# An antibody Fv against a 4Fe-4S ferredoxin-type domain

The target was a 4Fe-4S ferredoxin-type domain-containing protein from Pseudomonadota: MPQIDRNRCEGKDDCVRVCPYQVFEVRRMDAEDFSELSFKGKVKAVLHGRMTAYTPAADACRACGLCVTACPEDAIRLVKNPARQAQPAATE

The starting binder was an antibody Fv: VH: EVQLVQSGAEVKKPGESLKISCKGSGYNLIELQIGWVRQMPGKGLEWMGVILVSGSLTRYSPSFQGQVTISADKSISTAYLQWSSLKASDTAMYYCARYQYTEYSDYYYAIIDVWGKGTTVTVSS VL: QSVLTQPPSASGTPGQRVTISCSGSSSKFEGYVVYWYQQLPGTAPKLFIYRNNERPSGVPDRFSGSKSGTSASLAISGLRSEDEADYYCAADGPTNTPDVFGTGTKVTVL

Structure prediction before any mutation:
Amino acid sequence: MPQIDRNRCEGKDDCVRVCPYQVFEVRRMDAEDFSELSFKGKVKAVLHGRMTAYTPAADACRACGLCVTACPEDAIRLVKNPARQAQPAATE
Amino acid sequence: EVQLVQSGAEVKKPGESLKISCKGSGYNLIELQIGWVRQMPGKGLEWMGVILVSGSLTRYSPSFQGQVTISADKSISTAYLQWSSLKASDTAMYYCARYQYTEYSDYYYAIIDVWGKGTTVTVSS
Amino acid sequence: QSVLTQPPSASGTPGQRVTISCSGSSSKFEGYVVYWYQQLPGTAPKLFIYRNNERPSGVPDRFSGSKSGTSASLAISGLRSEDEADYYCAADGPTNTPDVFGTGTKVTVL
Repeated sequence: MPQIDRNRCEGKDDCVRVCPYQVFEVRRMDAEDFSELSFKGKVKAVLHGRMTAYTPAADACRACGLCVTACPEDAIRLVKNPARQAQPAATE
Repeated sequence: EVQLVQSGAEVKKPGESLKISCKGSGYNLIELQIGWVRQMPGKGLEWMGVILVSGSLTRYSPSFQGQVTISADKSISTAYLQWSSLKASDTAMYYCARYQYTEYSDYYYAIIDVWGKGTTVTVSS
Repeated sequence: QSVLTQPPSASGTPGQRVTISCSGSSSKFEGYVVYWYQQLPGTAPKLFIYRNNERPSGVPDRFSGSKSGTSASLAISGLRSEDEADYYCAADGPTNTPDVFGTGTKVTVL
């Protein structure tokens, strides 16, 4: 699943546009997530309307990496989805 | 498996336009990411840029920004490299290559595991 | 664009060990994952090492990779005449994908 560095993410929609599995949503950052930003991260977030990327459909991610290449802020990396526990790919 | 088929060799004169192609085939073509790499005669490999074929999003090396156009036609899983006006210094081998994400430890990482055979471009008067 | 520096050439006799270095700027290079490609004359590059030290299937185990904070190395033990080729390191760059290549090293088997 994608893991987003919220200190780097500027709430651009490149990840939404390129993801063929509709994993991402760009919206206003939750108060808890904002509170956990660094000082520089908070300033940056305010300048971009506190917008960030979320992964409400993370289970649909196939780890193809399009979002990693597309992100201009280098805010995304791909991690194993703990809920899937690295299940065998049973796609046929 | 994914294969990359590049268009044939080109012999051109300075000032002519050119568009060369790289067609992907195989599984998961919706996820196709194609990089372009130049190799001038007797020289090393130079990364030119990458395109997300289905998303039509392109990123360029600073050295090639504004010098070439990278584009795609997702309906046929094909990427293109294009010059509006060739120079003699554009004489080179041009490879396309695919990025593939693979699992390692707790993360996924890109590799370039599939290369086209290359397209030779010769520009001379 | 960042450049990965390699020696222009290296040589050895059959059976010897040859090493090739790859270095970049200290701040960026320390965070990079390094790849190595072999290019035989007249052919496309072939992936020999990825993620600093892993070999794809079909690459002989006499090829090994390592990385420390300021440099990476490709080692060829038991050098053979078929190892005569150009070798390139590569690293992740601005796209977080392998988009920076080294200057290349020509390996000659004496």

The site combined a largely nonpolar helical patch (Val18, Leu66, Val68, Thr69, Ala70), a strand running from Ile76 to Val79, and neighboring loops. Its charged residues included Asp14, Arg62, Asp74, Arg77 and Lys80.

Binder residues carry H: for the heavy chain or L: for the light chain, and target residues have no prefix. Numbering is sequential along each chain, with no antibody scheme applied. Every structure and outcome here was computed, and none was measured. Each round was compared with the baseline, the best design up to that point.

## Round 1

Changing H:leucine 52 to isoleucine and H:tyrosine 101 to phenylalanine made predicted binding stronger. In CDR-H2, H:Ile52 covered the same patch as the leucine: Val18, Leu66, Thr69 and Ala70. In CDR-H3, H:Phe101 stayed against Cys64, Gly65 and Val68 but lost Leu78. Elsewhere, H:Arg59 gained a salt bridge with Asp74, while H:Gln33 and L:Asn96 lost hydrogen bonds.

Shedding a hydroxyl may have suited these nonpolar surroundings, though neither change could be credited alone. Both entered the baseline.

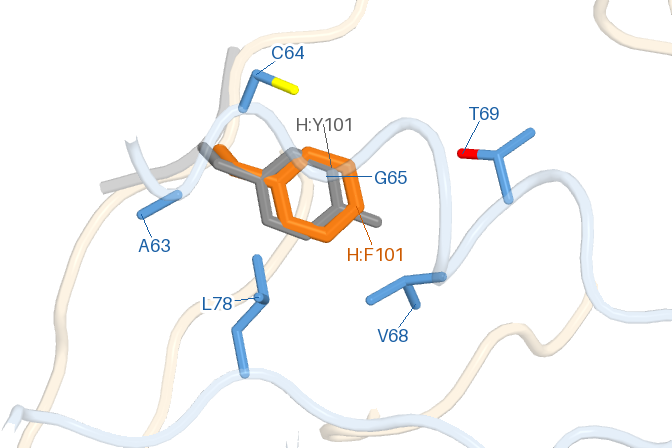
H:Tyr101 to phenylalanine near Cys64, Gly65, Val68 and Leu78, with the old side chain gray, the new one orange and target residues blue. Each close-up shows one of several predicted models, with close polar atoms joined by dashes; the discussion ignores those that don't recur across predictions.

## Round 2

With H:arginine 59 to tyrosine and H:tyrosine 108 to isoleucine, predicted binding was far weaker, and the complex could not be modelled reliably. H:Arg59 had hydrogen-bonded to the backbone of Thr69 and Cys71 and paired with Asp74. H:Tyr108 had rested on Ala63, Leu78 and Val79, sharing a backbone hydrogen bond with Leu78. Removing a charged anchor and a broad ring together was probably too costly, and the baseline stood.

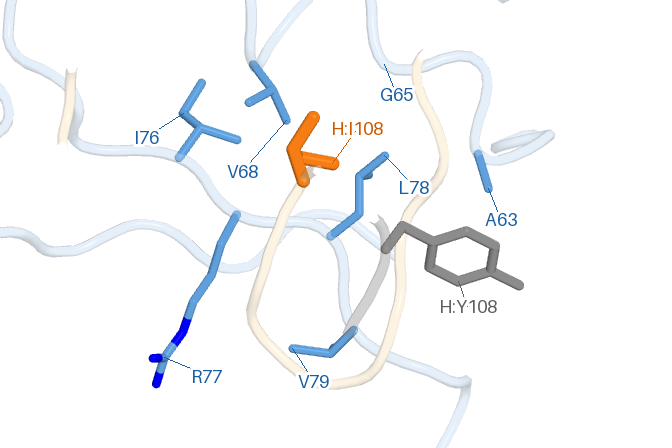
H:Tyr108 to isoleucine, laid onto the earlier pose beside Ala63, Leu78 and Val79.

## Round 3

The combination of H:isoleucine 30 to valine, H:leucine 57 to lysine and L:threonine 95 to tyrosine was expected to enhance affinity. In CDR-L3, the threonine had lain against only Asp74, whereas L:Tyr95 spread across Asp5, Arg8, Ala75, Ile76 and Arg77. H:Lys57 kept the leucine's packing on Val18 and Ala70 and formed a salt bridge with Asp14, as befits a hydrocarbon stem with a charged tip. H:Val30 only grazed Pro20, where the isoleucine had packed.

The ring and the salt bridge seemed the likeliest contributors. All three changes were carried forward.

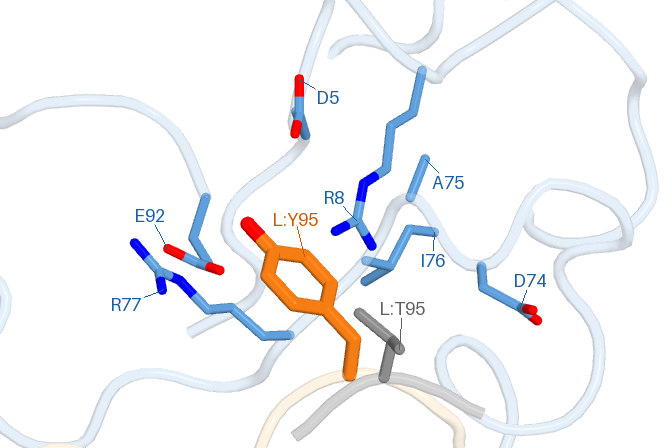
L:Thr95 to tyrosine among Asp5, Arg8, Ala75, Ile76 and Arg77.

## Round 4

L:lysine 28 to glutamate left predicted binding about the same. The change removed a positive CDR-L1 charge from near Arg8, but the glutamate found no lasting partner, and L:Tyr95 lost its own contact with Arg8. Any repulsion at this edge was apparently minor. The baseline kept its lysine.

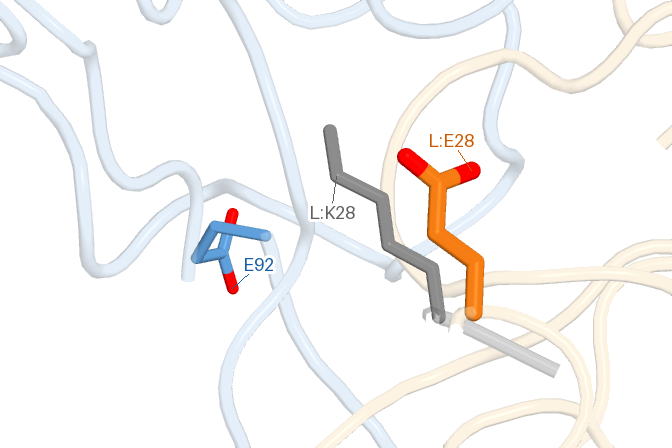
L:Lys28 to glutamate, shown with the target's Glu92.

## Round 5

H:aspartate 106 to leucine, H:tyrosine 107 to phenylalanine and L:proline 94 to serine were together expected neither to help nor to hurt. H:Leu106 kept the backbone hydrogen bond with Lys80 and traded a salt bridge with Arg84 for packing. H:Phe107 lost the hydrogen bond to Arg77 but still lay on Arg77 and Val79. L:Ser94 met Arg77 as the proline had.

At H:107, the ring thus appeared to matter more than its hydroxyl. None of the changes was retained.

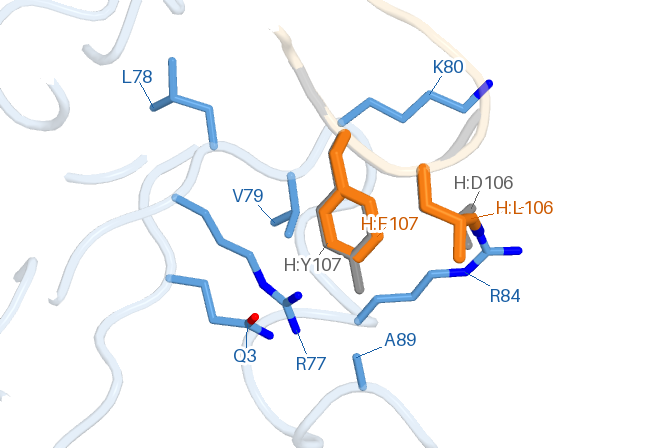
H:Tyr107 to phenylalanine and H:Asp106 to leucine near Arg77, Val79, Lys80 and Arg84.

## Round 6

Predicted binding was weaker after H:tyrosine 108 to phenylalanine and L:tyrosine 95 to glutamine. H:Phe108 preserved the tyrosine's contacts except that with Lys80. L:Gln95 hydrogen-bonded to the backbone of Asp74 and still met Arg77, but gave up Asp5, Arg8, Ala75 and Ile76. L:Asn96 also lost its hydrogen bond to Asp74.

The shrunken light-chain contact was the more plausible cause, and the baseline kept both tyrosines.

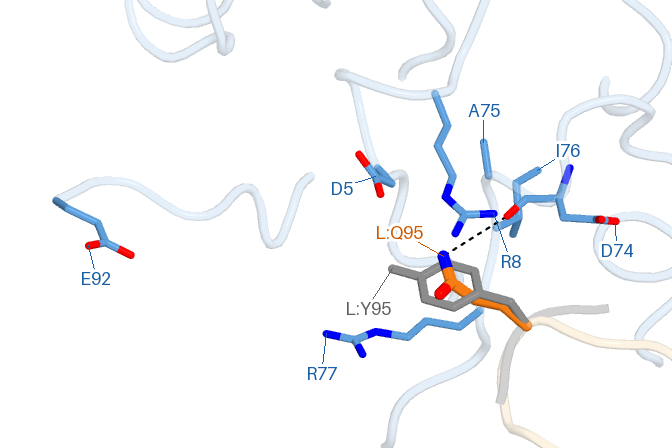
L:Tyr95 to glutamine near Asp5, Arg8, Asp74 and Arg77.

## Round 7

H:serine 105 to threonine, H:tyrosine 108 to tryptophan and L:asparagine 96 to serine made no clear difference to predicted affinity. H:Thr105 gained a backbone hydrogen bond to Lys80, while L:Ser96 lost the asparagine's hydrogen bond to Asp74. H:Trp108 let go of Lys80 but held Ala63, Leu78 and Val79, suggesting room for a larger ring. Small gains and losses may have cancelled, and the baseline was unchanged.

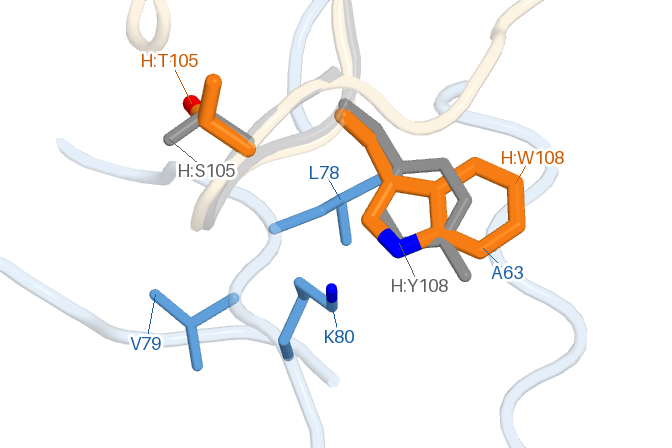
H:Tyr108 to tryptophan and H:Ser105 to threonine beside Ala63, Leu78, Val79 and Lys80.

## Round 8

Pairing H:lysine 57 to leucine with L:tyrosine 95 to serine was expected to hurt binding. The leucine still packed on Asp14, Val18 and Ala70 but could form no salt bridge. The small serine merely brushed Val68, Asp74, Ile76 and Arg77. Both features introduced in round 3 disappeared at once, which supported their joint value without separating them. The pair was discarded.

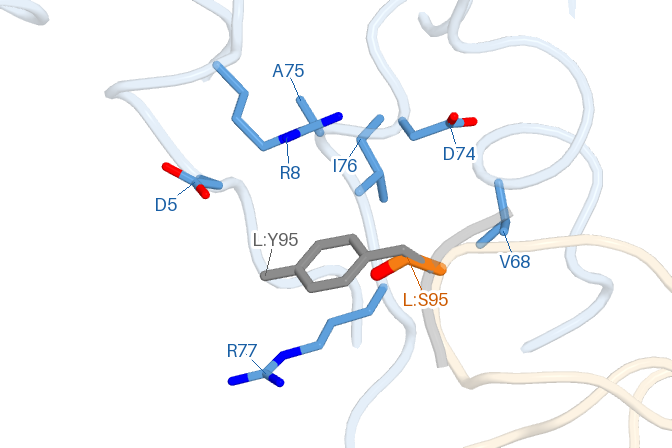
L:Tyr95 to serine near Asp74, Ile76 and Arg77.

## Round 9

H:glutamate 103 to tyrosine, on its own, made predicted binding stronger. The CDR-H3 glutamate had both packed against Lys80 and formed a salt bridge with it, and the tyrosine kept only the packing. Elsewhere, H:Val30 settled on Pro20, H:Phe101 on Leu78 and L:Tyr95 on Asp74, while H:Asp106 lost its backbone hydrogen bond with Lys80.

An exposed salt bridge often yields little because both charges must shed water, so a ring against the lysine may have been worth more. H:Tyr103 joined the baseline.

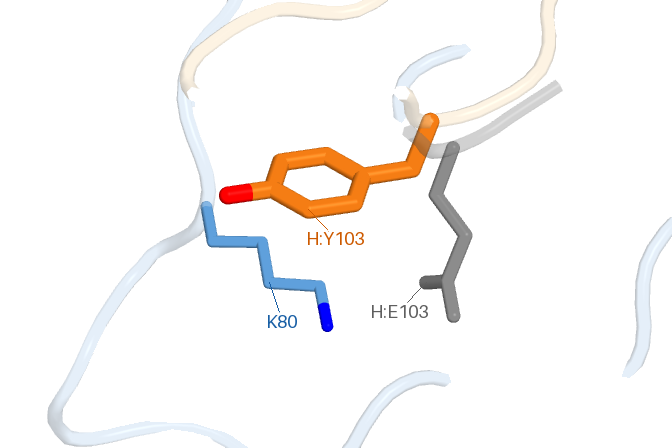
H:Glu103 to tyrosine beside Lys80.

## Round 10

H:isoleucine 52 to leucine, H:tyrosine 107 to asparagine and L:tyrosine 95 to aspartate were expected to reduce affinity greatly. H:Leu52 reached the same residues as the isoleucine. H:Asn107, however, lost the tyrosine's hold on Arg77 and Val79, and L:Asp95 scarcely reached Asp74 and Arg77. Both rings flanking Arg77 had given way to short polar groups, which probably explained much of the loss. The baseline remained in place.

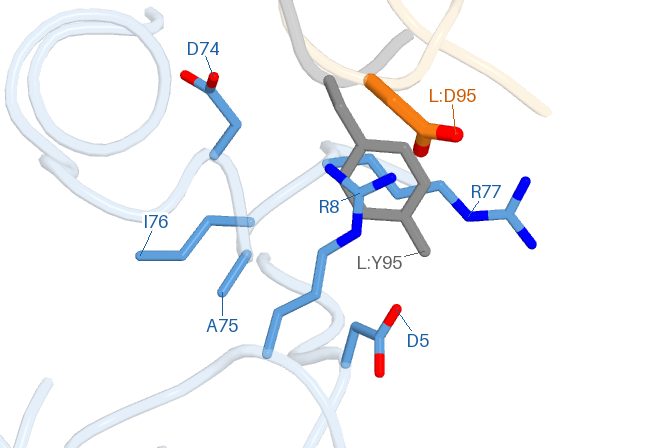
L:Tyr95 to aspartate near Asp5, Asp74 and Arg77.

## Round 11

H:isoleucine 52 to leucine, this time with L:asparagine 96 to leucine, gave weaker predicted binding. H:Leu52 again kept the same partners, and L:Leu96 packed on Thr69, whereas the asparagine had only skimmed Val68 and Asp74. The direct contacts therefore did not explain the result.

As in round 10, H:Gln33 lost its packing on Thr69 and H:Lys57 lost Val18, hinting that the shape of H:52 influenced its neighbors. Neither change was kept.

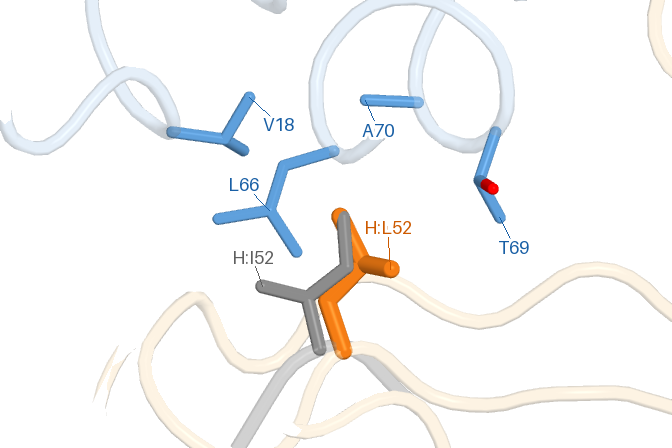
H:Ile52 to leucine against Val18, Leu66, Thr69 and Ala70.

## Round 12

Together, H:arginine 59 to tyrosine and H:phenylalanine 101 to tyrosine were expected to reduce affinity. H:Tyr59 made no persistent contact, forfeiting the Asp74 salt bridge and the hydrogen bonds to the backbone of Thr69 and Cys71. H:Tyr101 kept Cys64, Gly65 and Leu78 but lost Val68.

The arginine's long, positive side chain seemed hard to replace, although the restored hydroxyl at H:101 may also have counted. The baseline held.

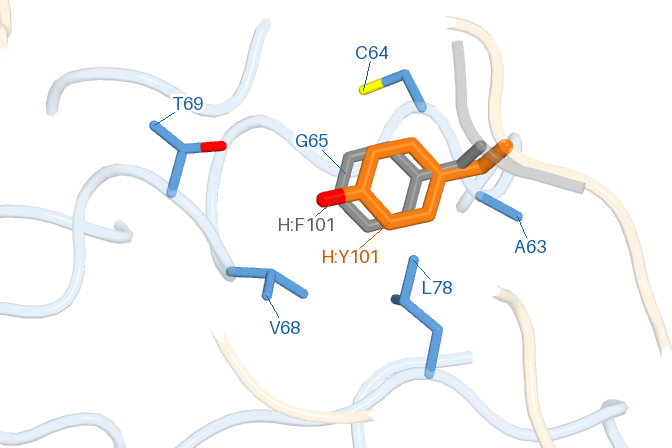
H:Phe101 to tyrosine near Cys64, Gly65, Val68 and Leu78.

## Round 13

Predicted binding became much weaker with H:lysine 57 to aspartate, H:arginine 98 to threonine and H:aspartate 106 to proline, and no trustworthy pose emerged. An aspartate at H:57 would face Asp14 with a like charge. H:Arg98 and H:Asp106 had had little or no target contact, but replacing them, especially with a rigid proline, could have reshaped CDR-H3. These causes could not be separated, and all three changes were dropped.

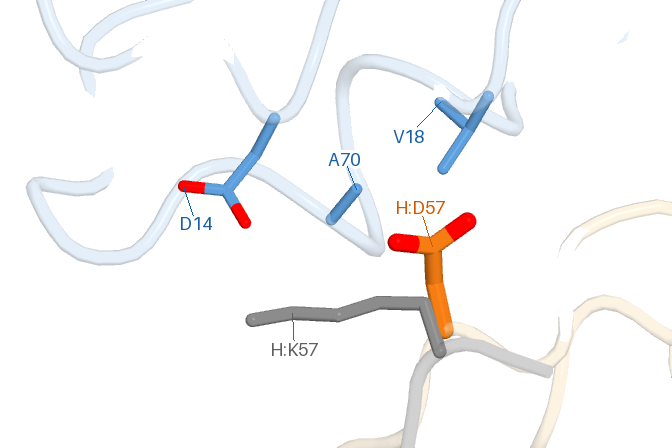
H:Lys57 to aspartate, laid onto the earlier pose near Asp14, Val18 and Ala70.

## Round 14

With H:tyrosine 27 to arginine, predicted binding was essentially unchanged. Neither side chain at this CDR-H1 position engaged the target consistently, so the added charge had no stable partner. The baseline kept the tyrosine.

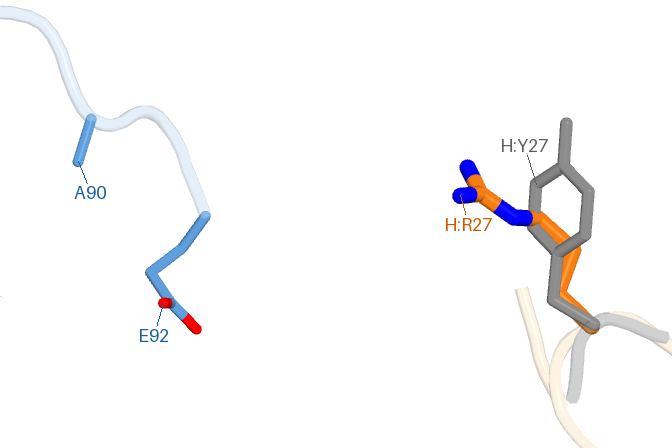
H:Tyr27 to arginine, shown with the target's Ala90 and Glu92.

## Round 15

H:glutamate 31 to aspartate and H:tyrosine 107 to threonine were expected to hurt binding severely. The CDR-H1 glutamate had hydrogen-bonded to Tyr21 and formed a salt bridge with Arg62. The aspartate lost both and packed on Cys64 and Leu66, presumably because it was a methylene too short. H:Thr107 still met Arg77 but lost the hydrogen bond to it and the packing on Val79. Either shortening could have been costly, and neither was adopted.

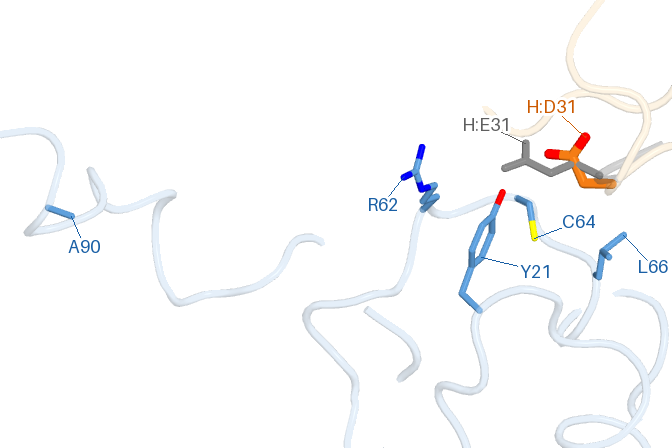
H:Glu31 to aspartate near Tyr21, Arg62, Cys64 and Leu66.

## Round 16

Combining H:isoleucine 52 to valine with L:tyrosine 95 to glutamate made predicted binding weaker. The smaller valine no longer reached Ala70. L:Glu95 formed a salt bridge with Arg8 and stayed on Arg77, but sat near the like charge of Asp5 and abandoned Asp74, Ala75 and Ile76. A neutral ring seemed better suited to this patch of mixed charge. The baseline was retained.

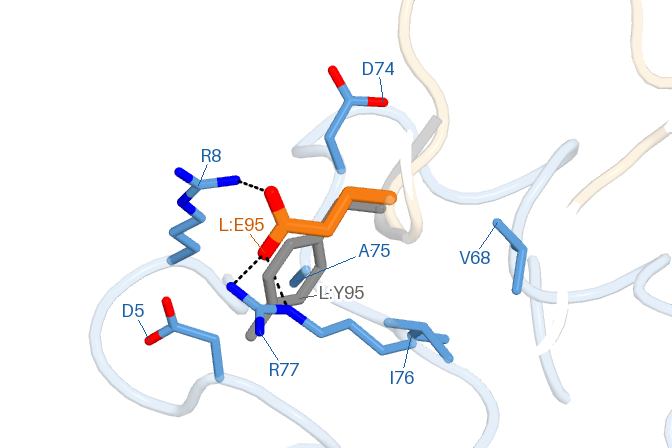
L:Tyr95 to glutamate near Asp5, Arg8 and Arg77.

## Round 17

H:tyrosine 108 to glutamate alone was expected to reduce affinity sharply. The backbone hydrogen bond with Leu78 survived, as did packing on Ala63 and Leu78, but contact with Val79 and Lys80 was lost. The glutamate probably paid heavily for placing a charge on a nonpolar surface while covering less of it. H:Tyr108 stayed in the baseline.

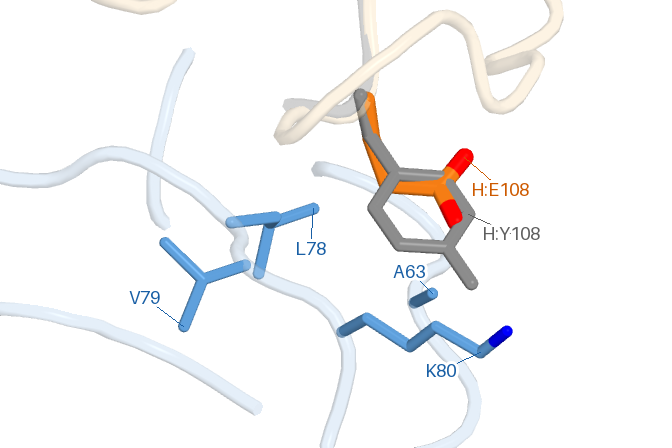
H:Tyr108 to glutamate beside Ala63, Leu78, Val79 and Lys80.

## Round 18

H:tyrosine 27 to phenylalanine had no appreciable effect on predicted binding. As in round 14, the position made no lasting contact with the target. Some contacts elsewhere came and went without evident consequence, and the change was not kept.

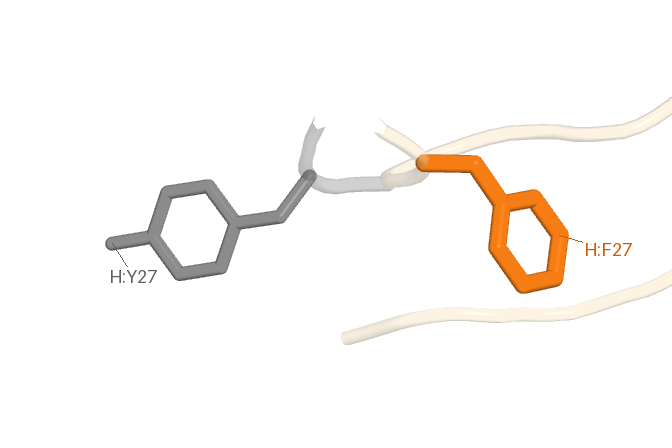
H:Tyr27 to phenylalanine, with the old binder laid onto the new pose and no target residue near enough to draw.

## The final design and what the target favors

The best design was the baseline set in round 9: VH: EVQLVQSGAEVKKPGESLKISCKGSGYNLVELQIGWVRQMPGKGLEWMGVIIVSGSKTRYSPSFQGQVTISADKSISTAYLQWSSLKASDTAMYYCARYQFTYYSDYYYAIIDVWGKGTTVTVSS VL: QSVLTQPPSASGTPGQRVTISCSGSSSKFEGYVVYWYQQLPGTAPKLFIYRNNERPSGVPDRFSGSKSGTSASLAISGLRSEDEADYYCAADGPYNTPDVFGTGTKVTVL

It carried H:Val30, H:Ile52, H:Lys57, H:Phe101, H:Tyr103 and L:Tyr95. Its interface was modelled with confidence, and its predicted binding was far stronger than that of the starting Fv.

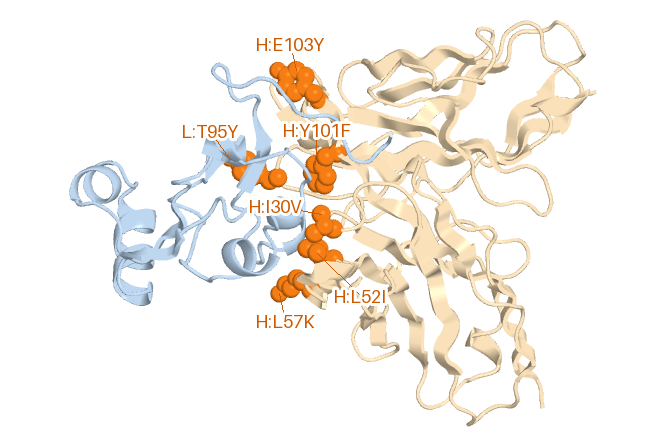
The final complex, with the target pale blue, the binder pale orange and side chains that differ from the start as orange spheres.

The predictions favored aromatic rings along the target's strand and its adjoining loops. Single changes gave the firmest evidence: tyrosine outperformed glutamate both at H:103, against Lys80, and at H:108, over Ala63, Leu78 and Val79. Grouped changes pointed to tyrosine at L:95, spanning Asp5, Arg8 and Asp74 to Arg77, and to a ring at H:107, on Arg77 and Val79. Phenylalanine at H:107 and tryptophan at H:108 appeared tolerable.

On the helical patch, the predictions leaned toward nonpolar H:Ile52 and H:Phe101, bordered by long charged side chains: H:Lys57 for Asp14, H:Arg59 for Asp74 and the nearby backbone, and H:Glu31 for Tyr21 and Arg62. These preferences also came from grouped changes and were less certain. H:27 and L:28 offered no predicted gain.

The changes to avoid, by these predictions, were replacing the rings at L:95, H:107 or H:108 with small or acidic side chains, shortening H:Glu31, and removing or reversing the positive charges at H:57 and H:59.